# Nanobody substitutions against DELTA-sagatoxin-Srs1a-like

The target is DELTA-sagatoxin-Srs1a-like, from Cyprinodontoidei: FCFPEQVLKMPNPTQRQCTVEIQNKSSSLMLCEFHVYSGNCESPLPPTLCPSESGTALFSKKTLAASGSVGVFTYDILQEASKEACGRVAVMFAVPFDFNIYYNWYAVGIFDQNKMCNEDLYMEMYYGVQHNFIRGKANGPSLTHSNGQVTIRASMSDSFQPVLKLELCDK

The starting nanobody, numbered sequentially along its chain: QVQLVESGGGLVQVGGSLRLSCVVSGSKSFGFIVGWYRQAPGKRREMVADIDGQGDTNYAGSVKGRFTISRDNAKKTSYLQMNNVKPEDTGVYYCRLDGFGTYWGQGTQVTVSS

Modelled complex:
């Protein structure tokens, strides 16, 4: 595989960070209009991911700030050929800082196209009832969420530098 | 603006109890982690207790079993219940919020008298 060629800067091994790896494993769906609401985004995901494309992101915090790495991001989902909307995928992550042993949390969901990528969405996915998303602890069972047209699968490692892995599939 | 305001500090006798409060304003989110830290004269600021949004807690060894942290997400308030206080618990107690940024309160003085 081509890890050196898809450059994320190598994470600082002792810093709180969340590396995101996303694969568009669909045959017909395009992800576009990347939006993020986070504390610090070192390296954002690509604006667009066509079928079979992959991307990576790095979310962290400034070195001397004693806080976690939290955020939510979204992509619009389109049928590539017709450009018809198929929803909006949202991903939430919460990685605690430091000498406390807390779980990393994450969530994945598929919302209406008008769902805004903001603090309200983070609060819904971290605190709220799981209507359009599924939430879980890192290093637990993988998460799967589907709206019948699009499936997103996710897993997250529970380490000092977790990797949140995402796969988007047709139906 | 996110602001954290501590209250409830004061003078307490050894073996007594005191309850500190931290109210967060200027944010819809109460934060991912809320914590209490303290600083004694001439010492570095140290963690006392913290609590995440799901209710999981962590305590410094020196206060485990004597202090209890809690949070009320609806009121955006964290509490530190300090029981069986000791002279070494004297210091300024600071609230910290960890979320989309890191925020500190201005502190509240706790003085344990013999």
């Amino acid at each position: 595989f081509c890890f050196p060629e898809q450059v994320l800067k190598m994470p600082n091994p002792t810093q709180r960070q969340c590396t995101v790896e996303i694969q568009n494993k669909s045959s017909s769906l395009m992800l576009c209009e990347f939006h993020v609401y986070s504390g610090n985004c070192e390296s954002p995901l690509p604006p667009t991911l066509c079928p079979s494309e992959s991307g990576t992101a790095l979310f962290s915090k400034k070195t001397l700030a004693a806080s976690g790495s939290v955020g939510v991001f979204t992509y619009d989902i389109l049928q590539e050929a017709s450009k018809e909307a198929c929803g909006r995928v949202a991903v939430m992550f919460a990685v605690p800082f430091d000498f406390n042993i807390y779980y990393n949390w994450y969530a994945v969901g598929i919302f209406d196209q008008n769902k805004m990528c903001n603090e309200d969405l983070y609060m819904e996915m971290y605190y709220g009832v799981q209507h359009n998303f599924i939430r879980g602890k890192a290093n637990g069972p993988s998460l799967t969420h589907s709206n019948g047209q699009v499936t997103i699968r996710a897993s997250m490692s529970d380490s000092f530098q977790p990797v949140l892995k995402l796969e988007l599939c047709d139906k | 603006q996110v602001q954290l305001v501590e209250s409830g500090g004061g003078l307490v006798q050894v073996g007594g109890s005191l309850r500190l409060s931290c109210v967060v304003s200027g944010s819809k989110s109460f934060g991912f982690i809320v914590g209490w830290y303290r600083q004694a004269p001439g010492k570095r600021r140290e963690m006392v207790a913290d609590i995440d949004g799901q209710g999981d807690t962590n305590y410094a060894g020196s206060v485990k079993g004597r202090f209890t942290i809690s949070r009320d997400n609806a009121k955006k308030t964290s509490y530190l219940q300090m029981n069986n206080v000791k002279p070494e618990d004297t210091g300024v107690y600071y609230c910290r919020l960890d979320g989309f940024g890191t925020y500190w309160g201005q502190g509240t003085q706790v003085t344990v008298s013999s």

Every structure and effect described here comes from computational prediction, not measurement.

## 1. F32G+D98Y

Q: Suppose the starting nanobody, the first baseline, acquires F32G+D98Y. Which way would predicted binding move?

A: Downward, most likely. The binder loses an aromatic ring in CDR1 and trades an acid for a ring in CDR3. Neither version has a reliable placement on the target, so contacts cannot explain the drop. The baseline stays.

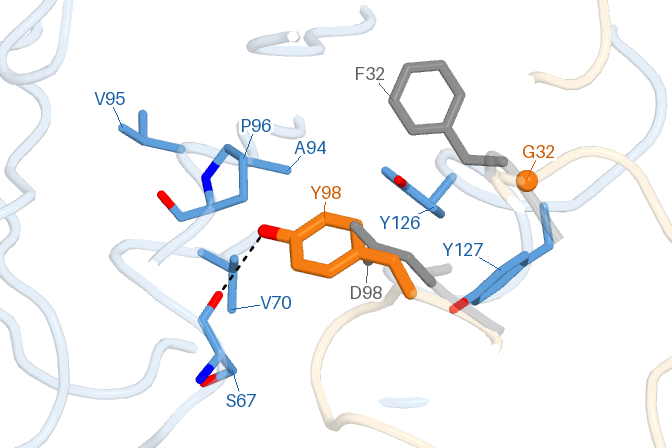
F32G+D98Y near target V70, P96 and Y126, with the old binder overlaid on the new pose, old side chains in gray, new ones in orange and target residues in blue. Throughout, dashed lines are the polar contacts of just the one model drawn; the text follows the consensus of the predictions, so the two can differ.

## 2. D98I+F100L

Q: Would D98I+F100L tighten or loosen the modelled grip on the target?

A: Loosen it. Both CDR3 positions become aliphatic, removing a charge and a ring. The binding geometry remains uncertain, so the cause is unclear, and the mutant is set aside.

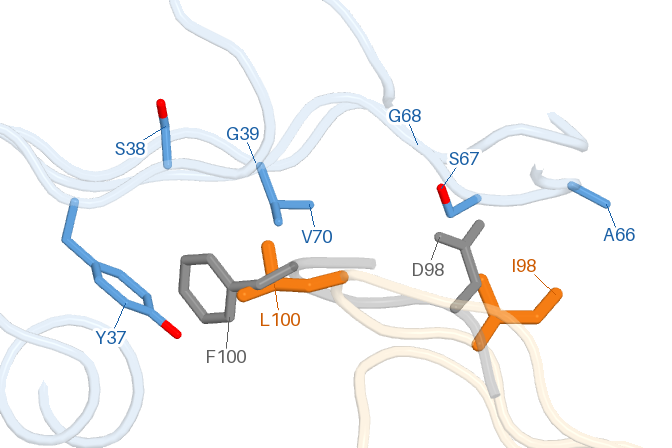
D98I+F100L with target Y37, S38, S67 and V70.

## 3. S27G+D50T

Q: What does S27G+D50T do to the predicted interaction?

A: Nothing notable; it stays about level. The binder's CDR1 loses a hydroxyl and its CDR2 a negative charge, but there is still no dependable pose to interpret. Neither substitution is kept.

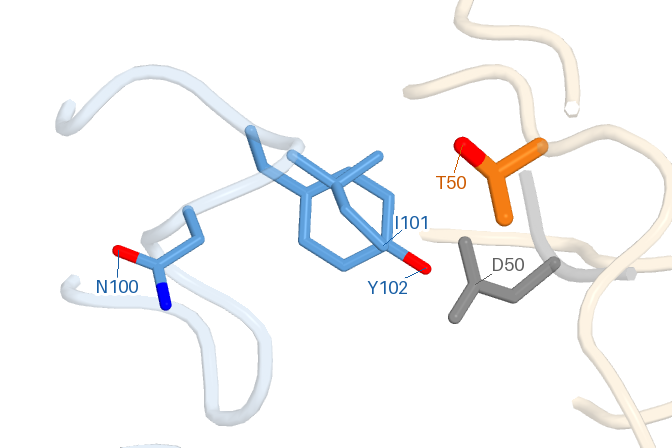
D50T with target N100, I101 and Y102.

## 4. S29N+G53L

Q: True or false: S29N+G53L strengthens predicted binding.

A: False; it is expected to weaken. A small CDR1 serine becomes an amide, and a flexible CDR2 glycine gains a hydrophobic side chain. With the complex still ill-defined, neither can be blamed, and the baseline stands.

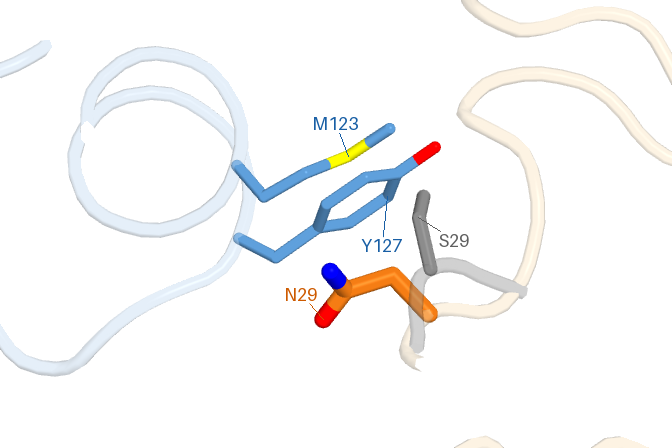
S29N near target M123 and Y127, with the old binder overlaid on the new pose.

## 5. G53N+F100E

Q: If the baseline takes on G53N+F100E, where does computed binding go?

A: Most likely down. The CDR2 glycine becomes a polar asparagine, while the CDR3 ring becomes an acid. No trustworthy contacts emerge to explain the result, so the starting sequence continues unchanged.

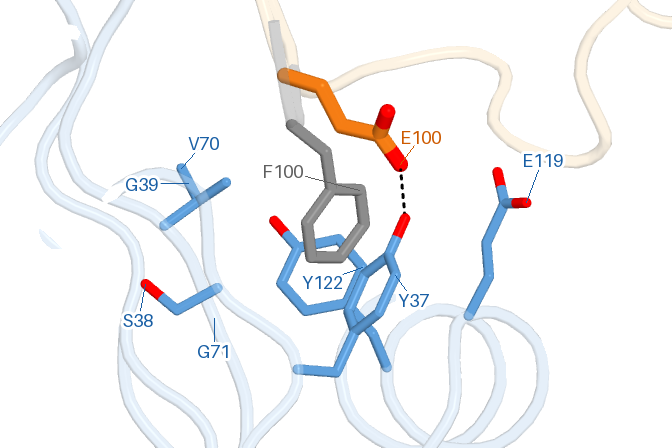
F100E with target Y37, V70, E119 and Y122.

## 6. F32V+R96P

Q: Is F32V+R96P predicted to tighten or loosen the hold?

A: To loosen it. The binder's position 32 in CDR1 becomes short and branched. At the base of its CDR3, proline removes a positive charge and constrains the backbone. The placement is again too uncertain to show which matters, and both are dropped.

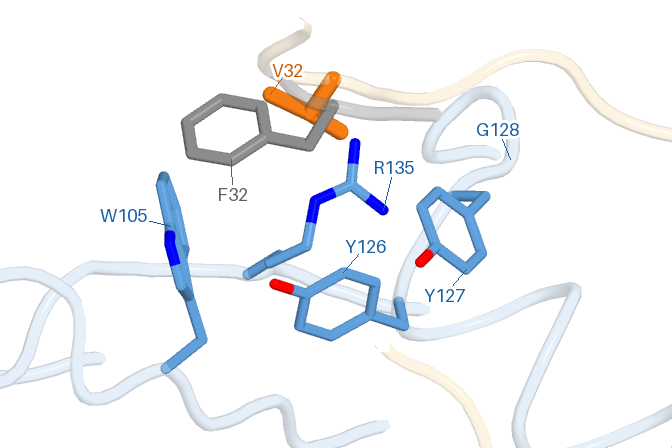
F32V near target W105, Y126 and Y127, with the old binder overlaid on the new pose.

## 7. F32M+D56E

Q: How does F32M+D56E affect the modelled interaction?

A: It tightens it, and a credible pose appears where there was none. Binder M32, in CDR1, rests against target V70, A94, V95 and P96. Methionine is unbranched and flexible, which may help it follow this hydrophobic surface.

In CDR2, binder E56 reaches one carbon farther than aspartate, lying against target Y103 and forming a salt bridge with target K137. Either substitution could account for the gain. Both enter the new baseline.

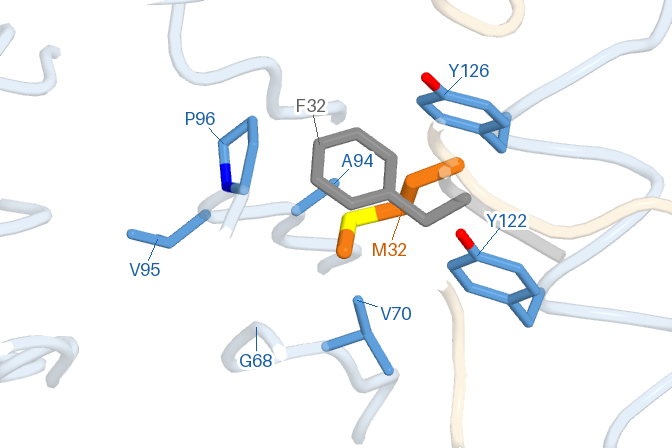
F32M with target V70, A94, V95 and P96.

## 8. T57V+F100I

Q: True or false: T57V+F100I improves computed binding.

A: False; the prediction is weaker. The binder's CDR2 position 57 makes no consistent contact as either threonine or valine. In CDR3, binder F100 sits against target Y37, S38, V70 and Y122. Isoleucine keeps Y37 and V70 and gains a backbone hydrogen bond to target S67, but loses S38 and Y122. Binder K28 also slips away from target E119.

A broad ring plausibly covers this patch better than a branched chain, although an indirect effect of T57V cannot be excluded. The baseline is retained.

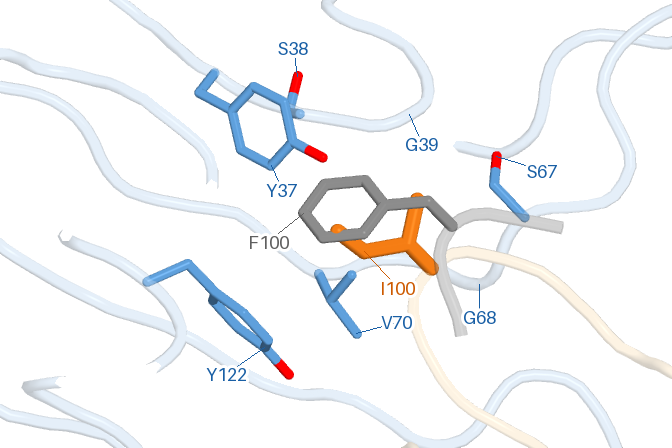
F100I with target Y37, S38, S67, V70 and Y122.

## 9. M32F+G99S

Q: Were the baseline to acquire M32F+G99S, which way would modelled binding shift?

A: Sharply downward, most likely, and the pose becomes unreliable. Restoring phenylalanine in CDR1 replaces the methionine that fitted against target V70 and A94 to P96. Binder G99, in CDR3, only grazes target G68 and V70, but serine could crowd that approach or disfavor a bend that glycine allows. The two effects cannot be separated, and neither substitution is adopted.

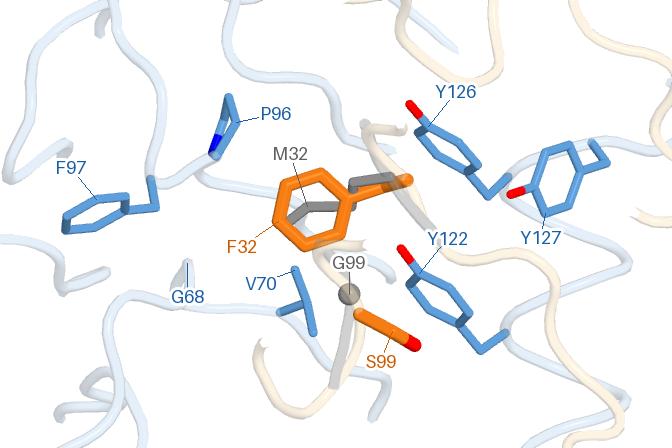
M32F+G99S with target G68, V70, P96 and F97.

## 10. I33L+D52G

Q: Would I33L+D52G make the predicted grip tighter or looser?

A: Much tighter. In CDR1, binder I33 touches target P96, while leucine extends that contact to target D98 and Y103. Its branch point lies farther from the backbone, which may suit this surface. In CDR2, D52G gives up a hydrogen bond to target W105 and leaves just a light touch on target Y103.

The surroundings adjust too. Binder E56 now hydrogen-bonds to W105 and loses its salt bridge with target K137. The binder's framework Y37 meets target F99, and binder R96 bonds to the backbone of target F97. Removing the aspartate may let the surfaces settle closer, but the gain belongs to the pair, which is carried into the baseline.

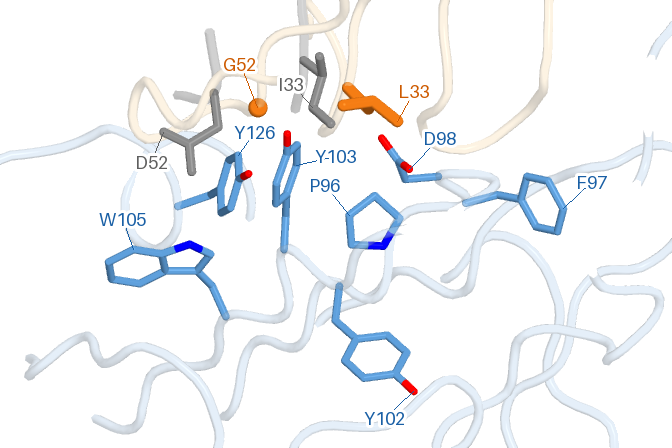
I33L+D52G with target P96, D98, Y103 and W105.

## 11. S29F+M32L

Q: What is S29F+M32L expected to do to the interaction?

A: It loosens it greatly in the prediction, leaving no convincing pose. In the baseline's CDR1, S29 hydrogen-bonds to target E119 through both backbone and side chain, and touches target M123. Phenylalanine removes the hydroxyl and adds considerable bulk.

Leucine stays hydrophobic, but its branched shape may not reproduce the fit of binder M32 against target G68, V70 and A94 to P96. Either could be responsible, and the baseline keeps both residues.

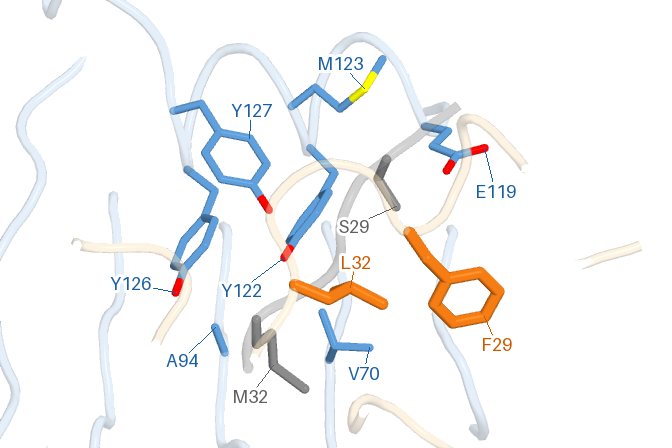
S29F+M32L near target V70, A94, E119 and M123, with the mutant overlaid on the earlier design's pose.

## 12. G52V+Q54E

Q: True or false: G52V+Q54E makes modelled binding stronger.

A: False; it is predicted to be far weaker, with no settled placement. Valine adds bulk in CDR2 where binder G52 just brushes target Y103.

Nearby, binder Q54 lies against target W105 and Y126 and hydrogen-bonds to the Y126 backbone. Glutamate has a similar shape, but it brings a charge to these rings and cannot donate a hydrogen bond as the amide can. Crowding and charge are both plausible causes. The mutant is discarded.

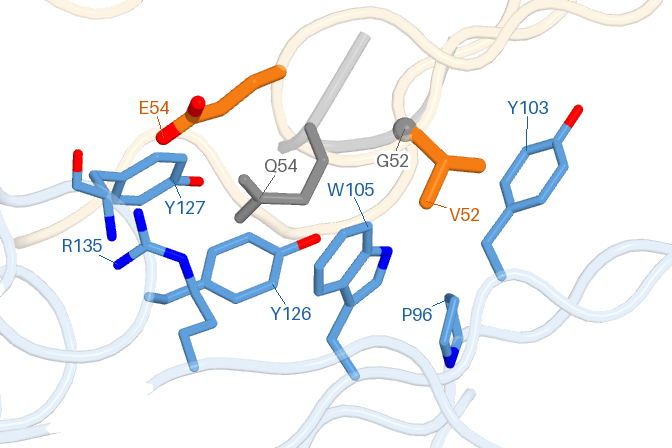
G52V+Q54E near target Y103, W105 and Y126, with the mutant overlaid on the earlier design's pose.

## 13. M32Y+D98G

Q: Imagine the baseline with M32Y+D98G. In which direction does predicted binding move?

A: Steeply downward, most likely, and the complex loses its definition. Tyrosine puts a rigid ring and a hydroxyl at the hydrophobic site occupied by binder M32.

In CDR3, binder D98 touches target S67 and hydrogen-bonds to the backbone of target G68 and F97. Glycine has no side chain to make those bonds and may also leave the loop more mobile. The blame cannot be divided, and the baseline holds.

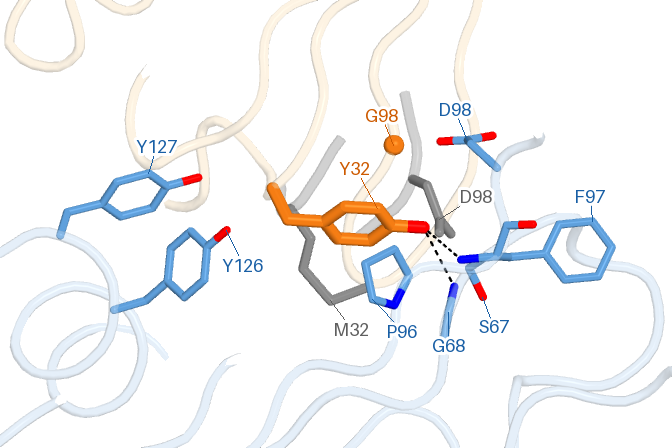
M32Y+D98G with target S67, G68, P96 and F97.

## 14. D50R+R96K

Q: Does D50R+R96K tighten or loosen the computed grip?

A: It loosens it greatly, and no dependable pose remains. Binder D50, in CDR2, sits near the like-charged target D98, so reversing its charge looks attractive. However, it also hydrogen-bonds to target Y103, and arginine is much larger.

Binder R96, at the base of CDR3, bonds to the backbone of target A66 and F97. Lysine keeps the charge but lacks the broad guanidinium group that may be needed to reach both. This pair does not show whether the charge reversal alone would help, and neither substitution is kept.

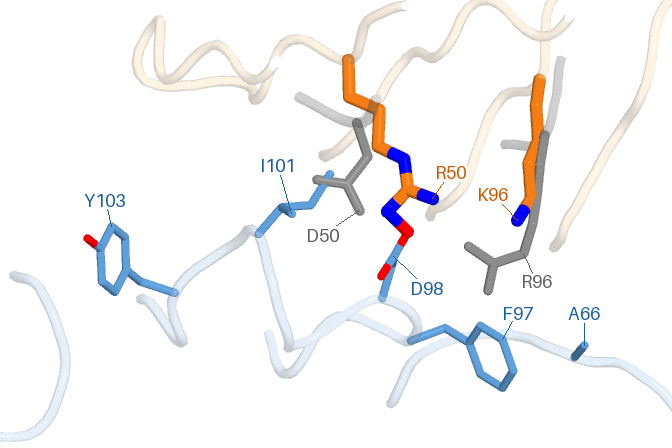
D50R+R96K with target A66, F97, D98 and Y103.

## 15. K28R+E56D

Q: What effect does K28R+E56D have on the predicted interaction?

A: It loosens it greatly, although both charges are preserved. In CDR1, arginine keeps the salt bridge that binder K28 makes with target D120, but loses the lysine's contact with target E119 and M123. Binder S29 also loses its side-chain hydrogen bond to E119.

In CDR2, the shorter aspartate gives up target Y103 and W105, instead touching target Y102 and forming a backbone hydrogen bond with it. Binder R96 gains contact with target F97, but this apparently does not compensate. Side-chain shape and reach seem to matter beyond charge, and the baseline is unchanged.

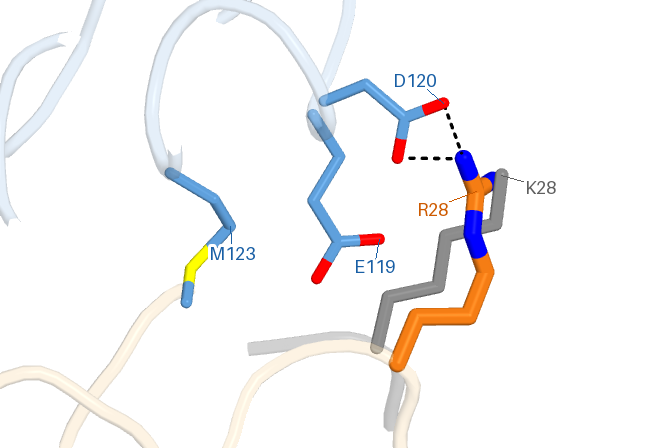
K28R with target E119, D120 and M123.

## The resulting design

The best design overall is mutant 10, carrying F32M+I33L+D52G+D56E. Its predicted binding is far better than that of the starting nanobody, and confidence in its modelled interface is moderate.

Its sequence is: QVQLVESGGGLVQVGGSLRLSCVVSGSKSFGMLVGWYRQAPGKRREMVADIGGQGETNYAGSVKGRFTISRDNAKKTSYLQMNNVKPEDTGVYYCRLDGFGTYWGQGTQVTVSS

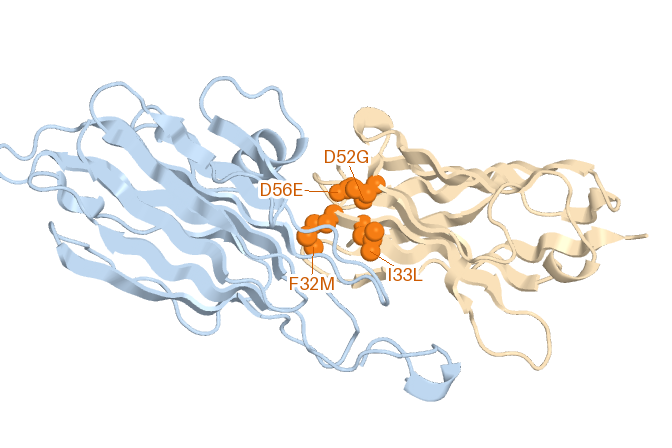
The whole final complex, with the target in pale blue, the binder in pale orange and side chains that differ from the start as orange spheres.

## What the target wants from a binder

The predictions favor hydrophobic side chains of particular shapes: a flexible M32 against target V70 and A94 to P96, L33 against target P96 and Y103, and an aromatic F100 against target Y37, V70 and Y122. The binder's framework Y37 adds contact with target F99.

Polar groups complete the modelled interface. Binder K28 and S29 engage target D120 and E119, while the amide of binder Q54 and the long acid E56 meet the target's aromatic Y103, W105 and Y126. Binder R96 and D98 bond to the target backbone at A66, G68 and F97. Target Y127 receives hydrogen bonds from the binder's G31 backbone and framework R71.

The predictions also favor keeping glycine at binder positions 52 and 99. They argue against rings or branches at 32, bulk at 29, an acid at 54 and loss of the ring at 100, and against assuming that same-charge swaps at 28, 56 or 96 are harmless. Because every mutant carries two substitutions, these single-position preferences remain inferences.